The target is a response regulatory domain-containing protein from Alphaproteobacteria.

Target sequence: MDRLLSSSPPYALVVEGHVLVRMDAVAILEDAGFRVLDVVTGDEAMHLLDQHGREFALLFIAVGLSGQHDGFALARKAASEHPHIGILVASGHHTPAPGDLPDTACFIEKPFSAGVVHDHLRRILPDDRKPEALKSGSSPLRGL

Starting nanobody, numbered sequentially along the chain: EVQLVESGGGLVQAGGSLRLSCVASGIIVELNKMAWYRQPPGNERDWVATIFREIIAYADSVKGRFTVSRDNAKNTLYLQMNSLEPEDTATYYCWDGANDIWGQGTLVTVSS

All structures and effects on binding described here come from computation rather than measurement.

The first design makes two replacements in the nanobody's CDR2, F52→Y and Y58→V. F52 rests against target residues Y11, R35, V36 and L37, while Y58 hydrogen bonds through its backbone to the target's Q51. Predicted affinity decreases sharply, and the nanobody can no longer be placed reliably on the target. The added hydroxyl may fit poorly in a largely nonpolar contact, but either replacement could be responsible. The starting sequence remains the baseline, the best design so far.

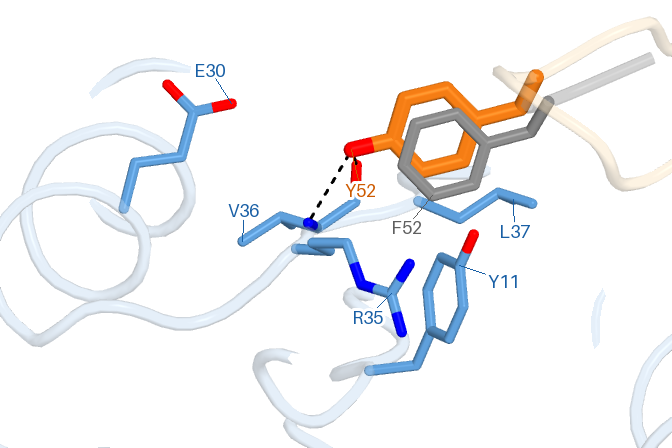
F52→Y beside target residues Y11, R35, V36 and L37, with the old side chain in gray, the new one in orange and the target's residues in blue. Here and below, any dashes link polar atoms that lie close in one sampled model; the description keeps to bonds found in a majority of the models.

V29→S alters a CDR1 residue that has no lasting contact with the target. The design ranks about level with the baseline and is not carried forward. Serine also stays clear of the target, so the exchange of a nonpolar side chain for a polar one seems to matter little in this setting.

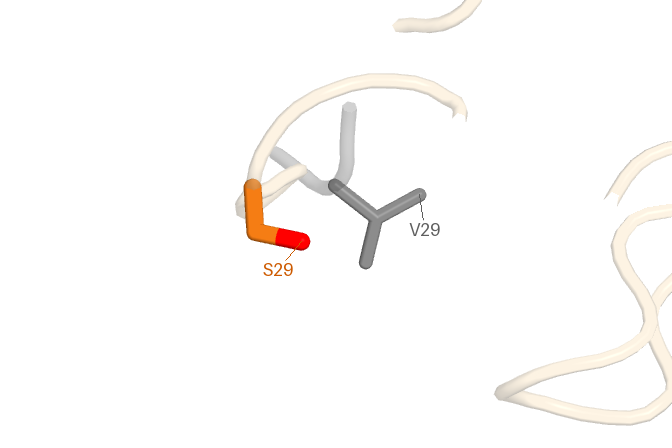
V29→S, with no target residue near enough to be drawn.

Y58→S is tested alone, at the position whose main chain bonds to the target's Q51. This is predicted to weaken binding greatly, and no dependable binding geometry emerges. Serine has the same backbone groups as tyrosine, so the hydrogen bond does not explain the loss. The aromatic ring may help hold this stretch of CDR2 in shape, which would also fit the result with valine.

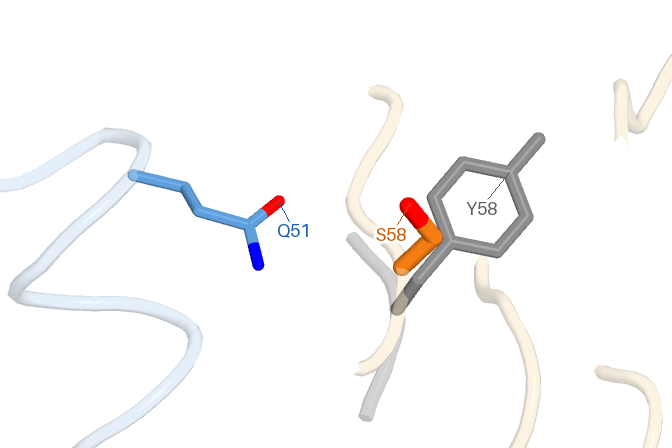
Y58→S near the target's Q51.

The next design combines F52→W with E54→Q in CDR2. F52 lies across the target's Y11 and strand residues R35 to L37, and E54 hydrogen bonds to that same tyrosine. The pair ranks far lower, with the nanobody's position left uncertain. Tryptophan may be too bulky for the site, or neutral glutamine a poorer partner for the tyrosine; the two effects cannot be separated.

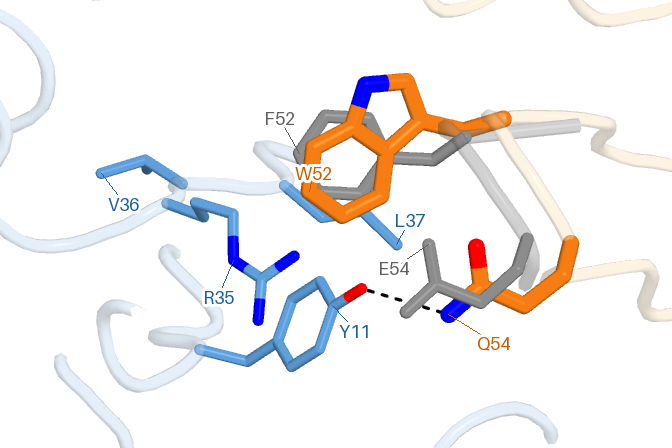
F52→W and E54→Q with target residues Y11, R35, V36 and L37.

A59→M in CDR2 is paired with G97→R in CDR3. A59 only grazes the target's H47, and G97 makes no persistent contact. The result is a better predicted binder and becomes the baseline. M59 remains marginal, but R97 hydrogen bonds to the backbone of the target's D38 and forms a salt bridge with its E44. The binder's W47 and T50 also gain hydrogen bonds to E44, and T50 meets the target's L48. A long, positive side chain suits this acidic patch, making arginine the likelier contributor, although the two replacements arrive together.

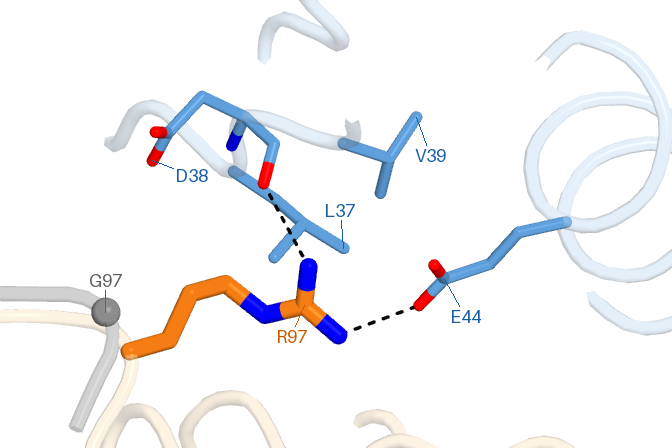
G97→R among target residues L37, D38, V39 and E44.

K33→N in CDR1 is tried with A98→Y in CDR3. K33 hydrogen bonds to the backbone of the target's V36 and pairs with the charge of its D38, whereas A98 has no regular partner. Predicted affinity decreases steeply, and the model fails to settle on a complex. The design both removes a salt bridge and puts a large ring next to the binder's R97, so the cause cannot be assigned to one position.

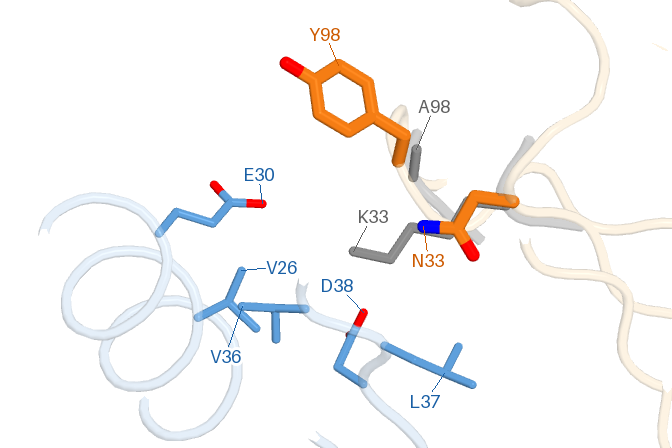
K33→N and A98→Y with target residues V26, E30, V36, L37 and D38.

R97→N replaces the arginine that links the target's D38 backbone to its E44 side chain. On its own, this makes a much poorer predicted binder. Asparagine hydrogen bonds to D38, but the salt bridge is gone. The binder's T50 also loses touch with the target's L48, while K33 gains contact with the target's L37. A short, neutral amide apparently cannot stand in for arginine's reach and charge.

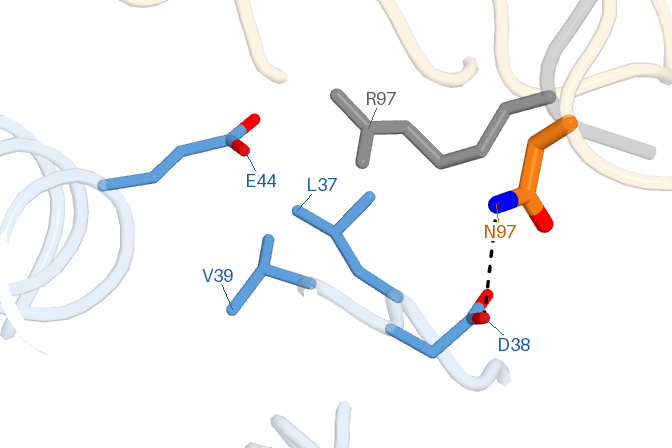
R97→N with target residues L37, D38, V39 and E44.

Another design joins K33→F to I56→V. K33 engages the target's V36 backbone and D38 carboxylate, and I56, in CDR2, makes a main-chain hydrogen bond to the target's H52. The design ranks far below the baseline and yields no trustworthy placement. Phenylalanine cannot donate a hydrogen bond from its side chain, a plausible handicap beside D38, though the smaller residue at 56 may also contribute.

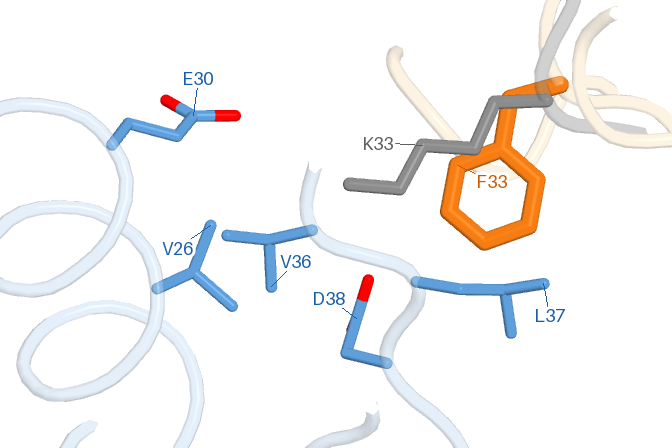
K33→F near target residues V26, E30, V36, L37 and D38.

R53→Y and I55→A both fall in CDR2. R53 leans on the target's Y11 and R35, despite sharing the latter's positive charge, and I55 nestles among the target's Y11, H52 and F56. Together the replacements are predicted to weaken binding. Y53 keeps both contacts without the repulsion, but A55 reaches only H52. New contacts from the binder's F52 to the target's F56, and from R97 to the target's L37, do not compensate. Lost nonpolar packing at 55 is the likelier cost.

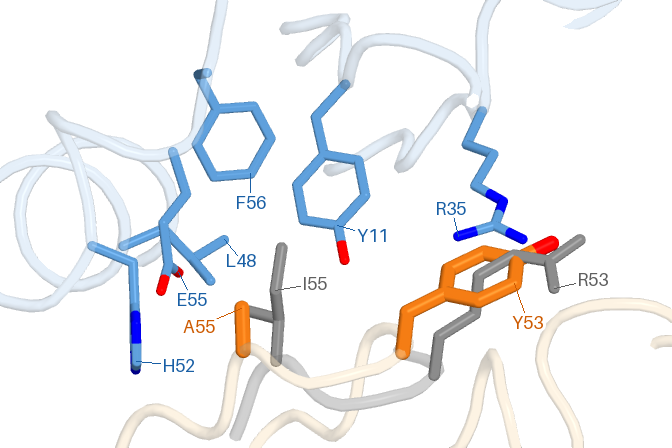
R53→Y and I55→A with target residues Y11, R35, H52 and F56.

I55→H comes next, together with A57→H. I55 occupies the aromatic cluster of target residues Y11, H52 and F56, and A57 sits against L48 on the target's helix. This is a far poorer predicted binder, with no well-defined arrangement on the target. Both replacements bring polar rings into nonpolar contacts, and the one at 57 also needs much more room than a methyl group. Either could disturb the fit.

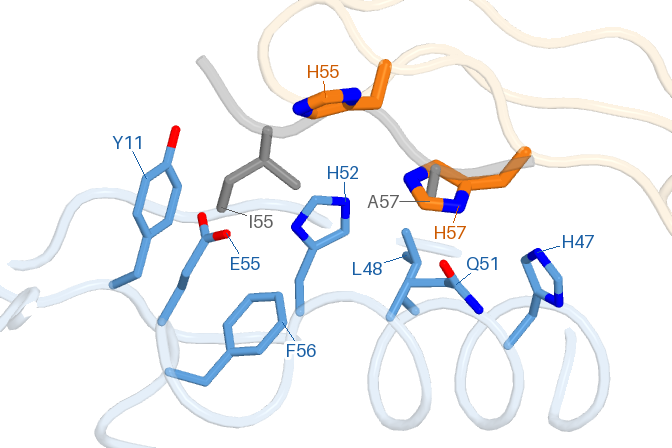
I55→H and A57→H with target residues Y11, L48, H52 and F56.

Within CDR1, L31→N is combined with K33→N. L31 makes no sustained contact, while K33 holds the target's V36 backbone and D38 side chain. The combination is predicted to strengthen binding and is adopted as the baseline. N31 stays off the target, but N33 lies against the target's L37 and hydrogen bonds to both the backbone and side chain of D38. The binder's W95 gains contact with the target's V40, although the Y37 bond to target E44 and the T50 contact with target L48 are lost.

A compact amide seems well matched to this part of the strand, so the lysine's charge is dispensable here. Since K33→N fared badly alongside A98→Y, either that tyrosine was harmful or N33 needs N31 nearby.

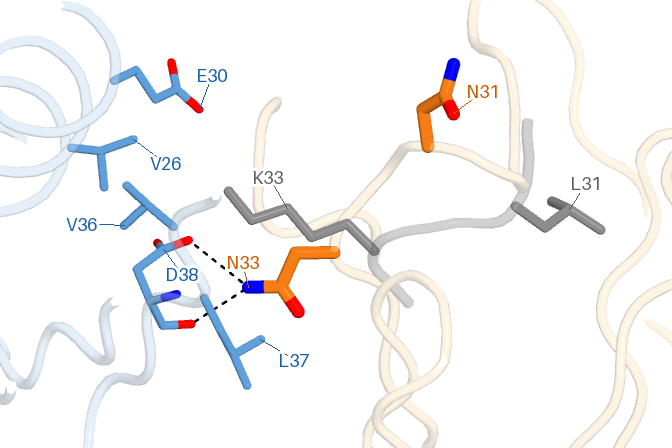
L31→N and K33→N with target residues V26, E30, V36, L37 and D38.

T50→K and M59→Q change two CDR2 positions. T50 hydrogen bonds to the target's E44, and M59 just brushes its H47. Predicted affinity decreases substantially. Q59 is equally peripheral, while K50 touches the target's V39 and forms a salt bridge with E44. The binder's R97 adds a salt bridge to the target's D38, and I55 reaches the target's L37 and E55, but N33 loses all its contacts. The long lysine probably shifts the interface, gaining ion pairs at the expense of a close fit along the strand.

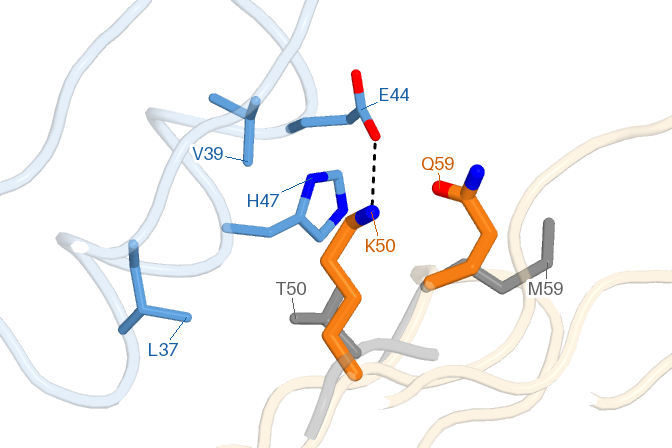
T50→K and M59→Q with target residues L37, V39, E44 and H47.

F52→K replaces only the ring that spans the target's Y11, R35, V36 and L37. The design ranks much lower. Lysine still lies along V36 and L37 and hydrogen bonds to the V36 backbone, but it misses Y11 and R35, and the binder's E54 loses its hold on Y11 too. A flexible, charged chain seems a poor substitute for a flat nonpolar surface. With the tyrosine and tryptophan designs, this suggests a site closely matched to phenylalanine.

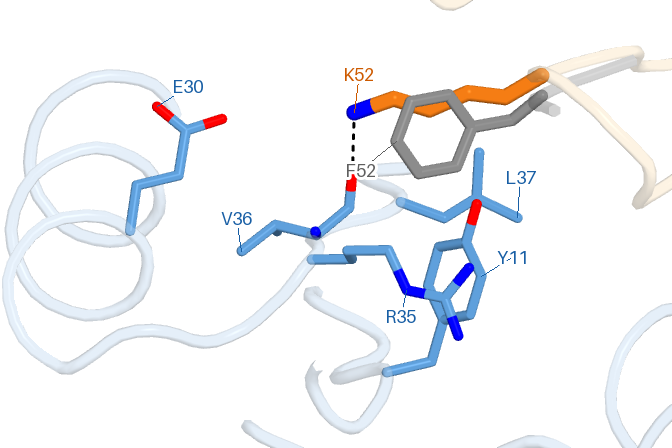
F52→K with target residues Y11, R35, V36 and L37.

V29→S returns, now on a baseline carrying N31, N33, M59 and R97. V29 still has no stable contact with the target. This time predicted affinity increases, and the serine is kept. S29 does not engage the target either, but the binder's R53 gains a hydrogen bond to the target's Y11. The effect is presumably indirect, perhaps through the way the altered CDR1 sits against CDR2. A replacement that is neutral in one sequence can thus help in another.

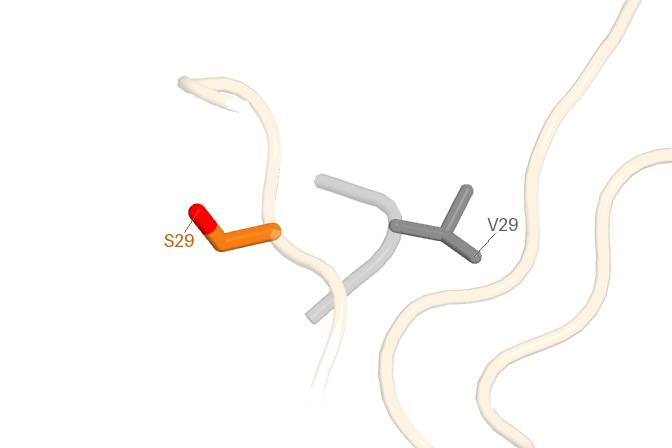
V29→S, shown without target residues because none lies close enough.

N31→L and R97→G restore two starting residues. N31 has no consistent target contact, whereas R97 bonds to the target's D38 backbone, lies against V39 and pairs with E44. The reversal is predicted to weaken binding severely. L31 remains out of contact, and G97 scarcely reaches D38. The binder's N33 loses its contacts with the target's L37 and D38 backbone, and W47 loses its bond to target E44. Arginine may therefore steady neighbouring interactions as well as making its own, although position 31 could share in the loss.

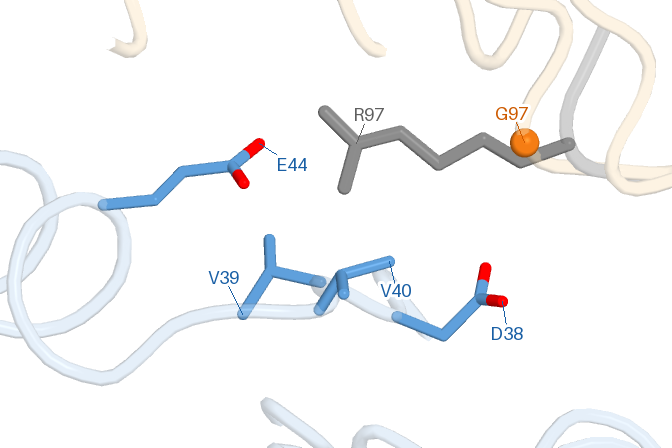
R97→G with target residues D38, V39, V40 and E44.

T50→V exchanges a hydroxyl for a methyl group on a residue that touches the target's L37 and hydrogen bonds to its E44. The design is a poorer predicted binder. Valine cannot make that bond and only skims L37. The binder's W47 switches its hydrogen bond from the target's E44 to D43, and R97 gains contact with the target's D38. Because valine and threonine are nearly the same size, the comparison points to the hydroxyl as the useful feature.

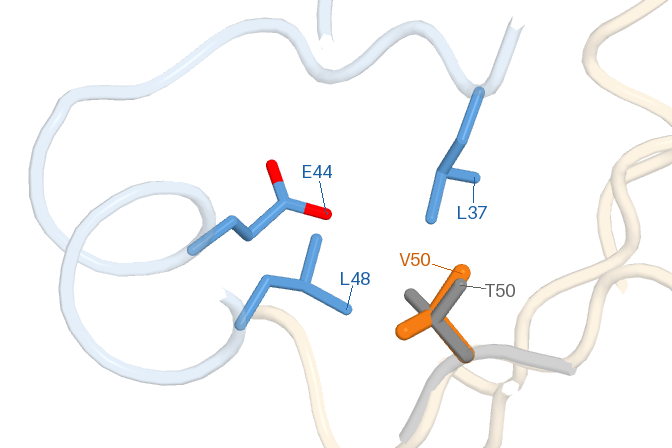
T50→V with target residues L37, E44 and L48.

E54→Y is combined with R97→E. E54 touches and hydrogen bonds to the target's Y11, and R97 spans the target's D38, V39 and E44. Predicted affinity decreases by a wide margin. Y54 keeps contact with Y11 and hydrogen bonds to the target's E55, but E97 places a negative charge close to both D38 and E44. Repulsion in place of a salt bridge is the probable cause, in keeping with the other designs that remove R97. The effect of Y54 itself remains unknown.

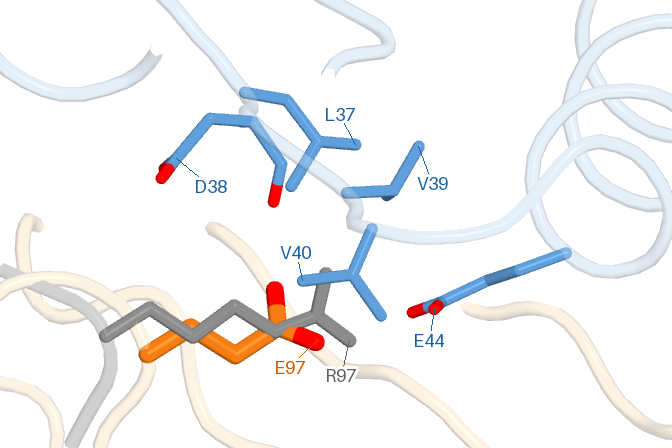
R97→E with target residues D38, V39, V40 and E44.

T50→Y puts a larger hydroxyl-bearing residue where threonine contacts the target's L37 and E44. It ranks far lower than the baseline. The ring meets the target's V39 and L48 but makes no hydrogen bond to E44. The binder's R97 gains packing and a salt bridge with the target's D38, yet three other binder contacts disappear: W47's bond to E44, W95's contact with V40 and R97's with V39. A hydroxyl evidently helps only at the right reach, and the ring probably crowds its neighbours.

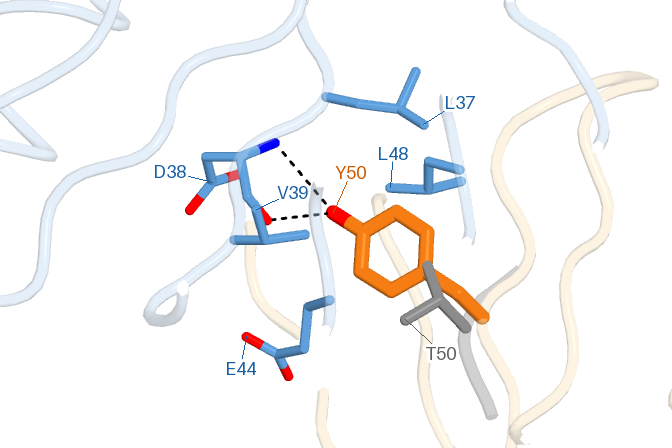
T50→Y with target residues L37, D38, V39, E44 and L48.

The best design overall carries V29→S, L31→N, K33→N, A59→M and G97→R. It is a far better predicted binder than the starting nanobody, and its interface is modelled with confidence.

Final sequence: EVQLVESGGGLVQAGGSLRLSCVASGIISENNNMAWYRQPPGNERDWVATIFREIIAYMDSVKGRFTVSRDNAKNTLYLQMNSLEPEDTATYYCWDRANDIWGQGTLVTVSS

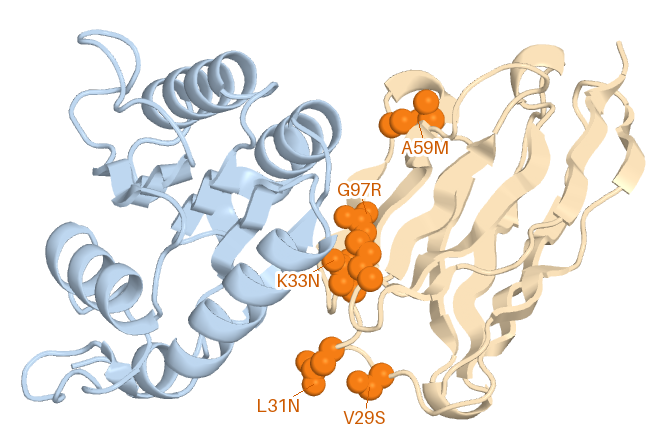
The whole final complex, with the target in pale blue, the binder in pale orange and the side chains that differ from the start as orange spheres.

The predictions favor a binder that meets the target's acidic D38 and E44 with precisely placed hydrogen-bond donors. Arginine at binder position 97 supplies length and positive charge, asparagine at 33 fits D38 when accompanied by N31, and threonine at 50 offers E44 a hydroxyl on a small side chain. Framework residues Y37 and W47 also bond to E44 in the final model. Away from the target, serine at 29 helps in the improved sequence, while M59 has no demonstrated benefit of its own.

On the neighbouring surface, the predictions favor retaining the binder's nonpolar CDR2 contacts: F52 across the target's Y11 and R35 to L37, I55 in the target's aromatic cluster, and a small A57 against its L48. Tyrosine at 58 is also preferred, even though its contact runs through the backbone. They disfavor short or acidic residues at 97, bulky or purely nonpolar ones at 50, and lysine at 52. An added salt bridge or hydrogen bond is not expected to help when it displaces the contacts around it.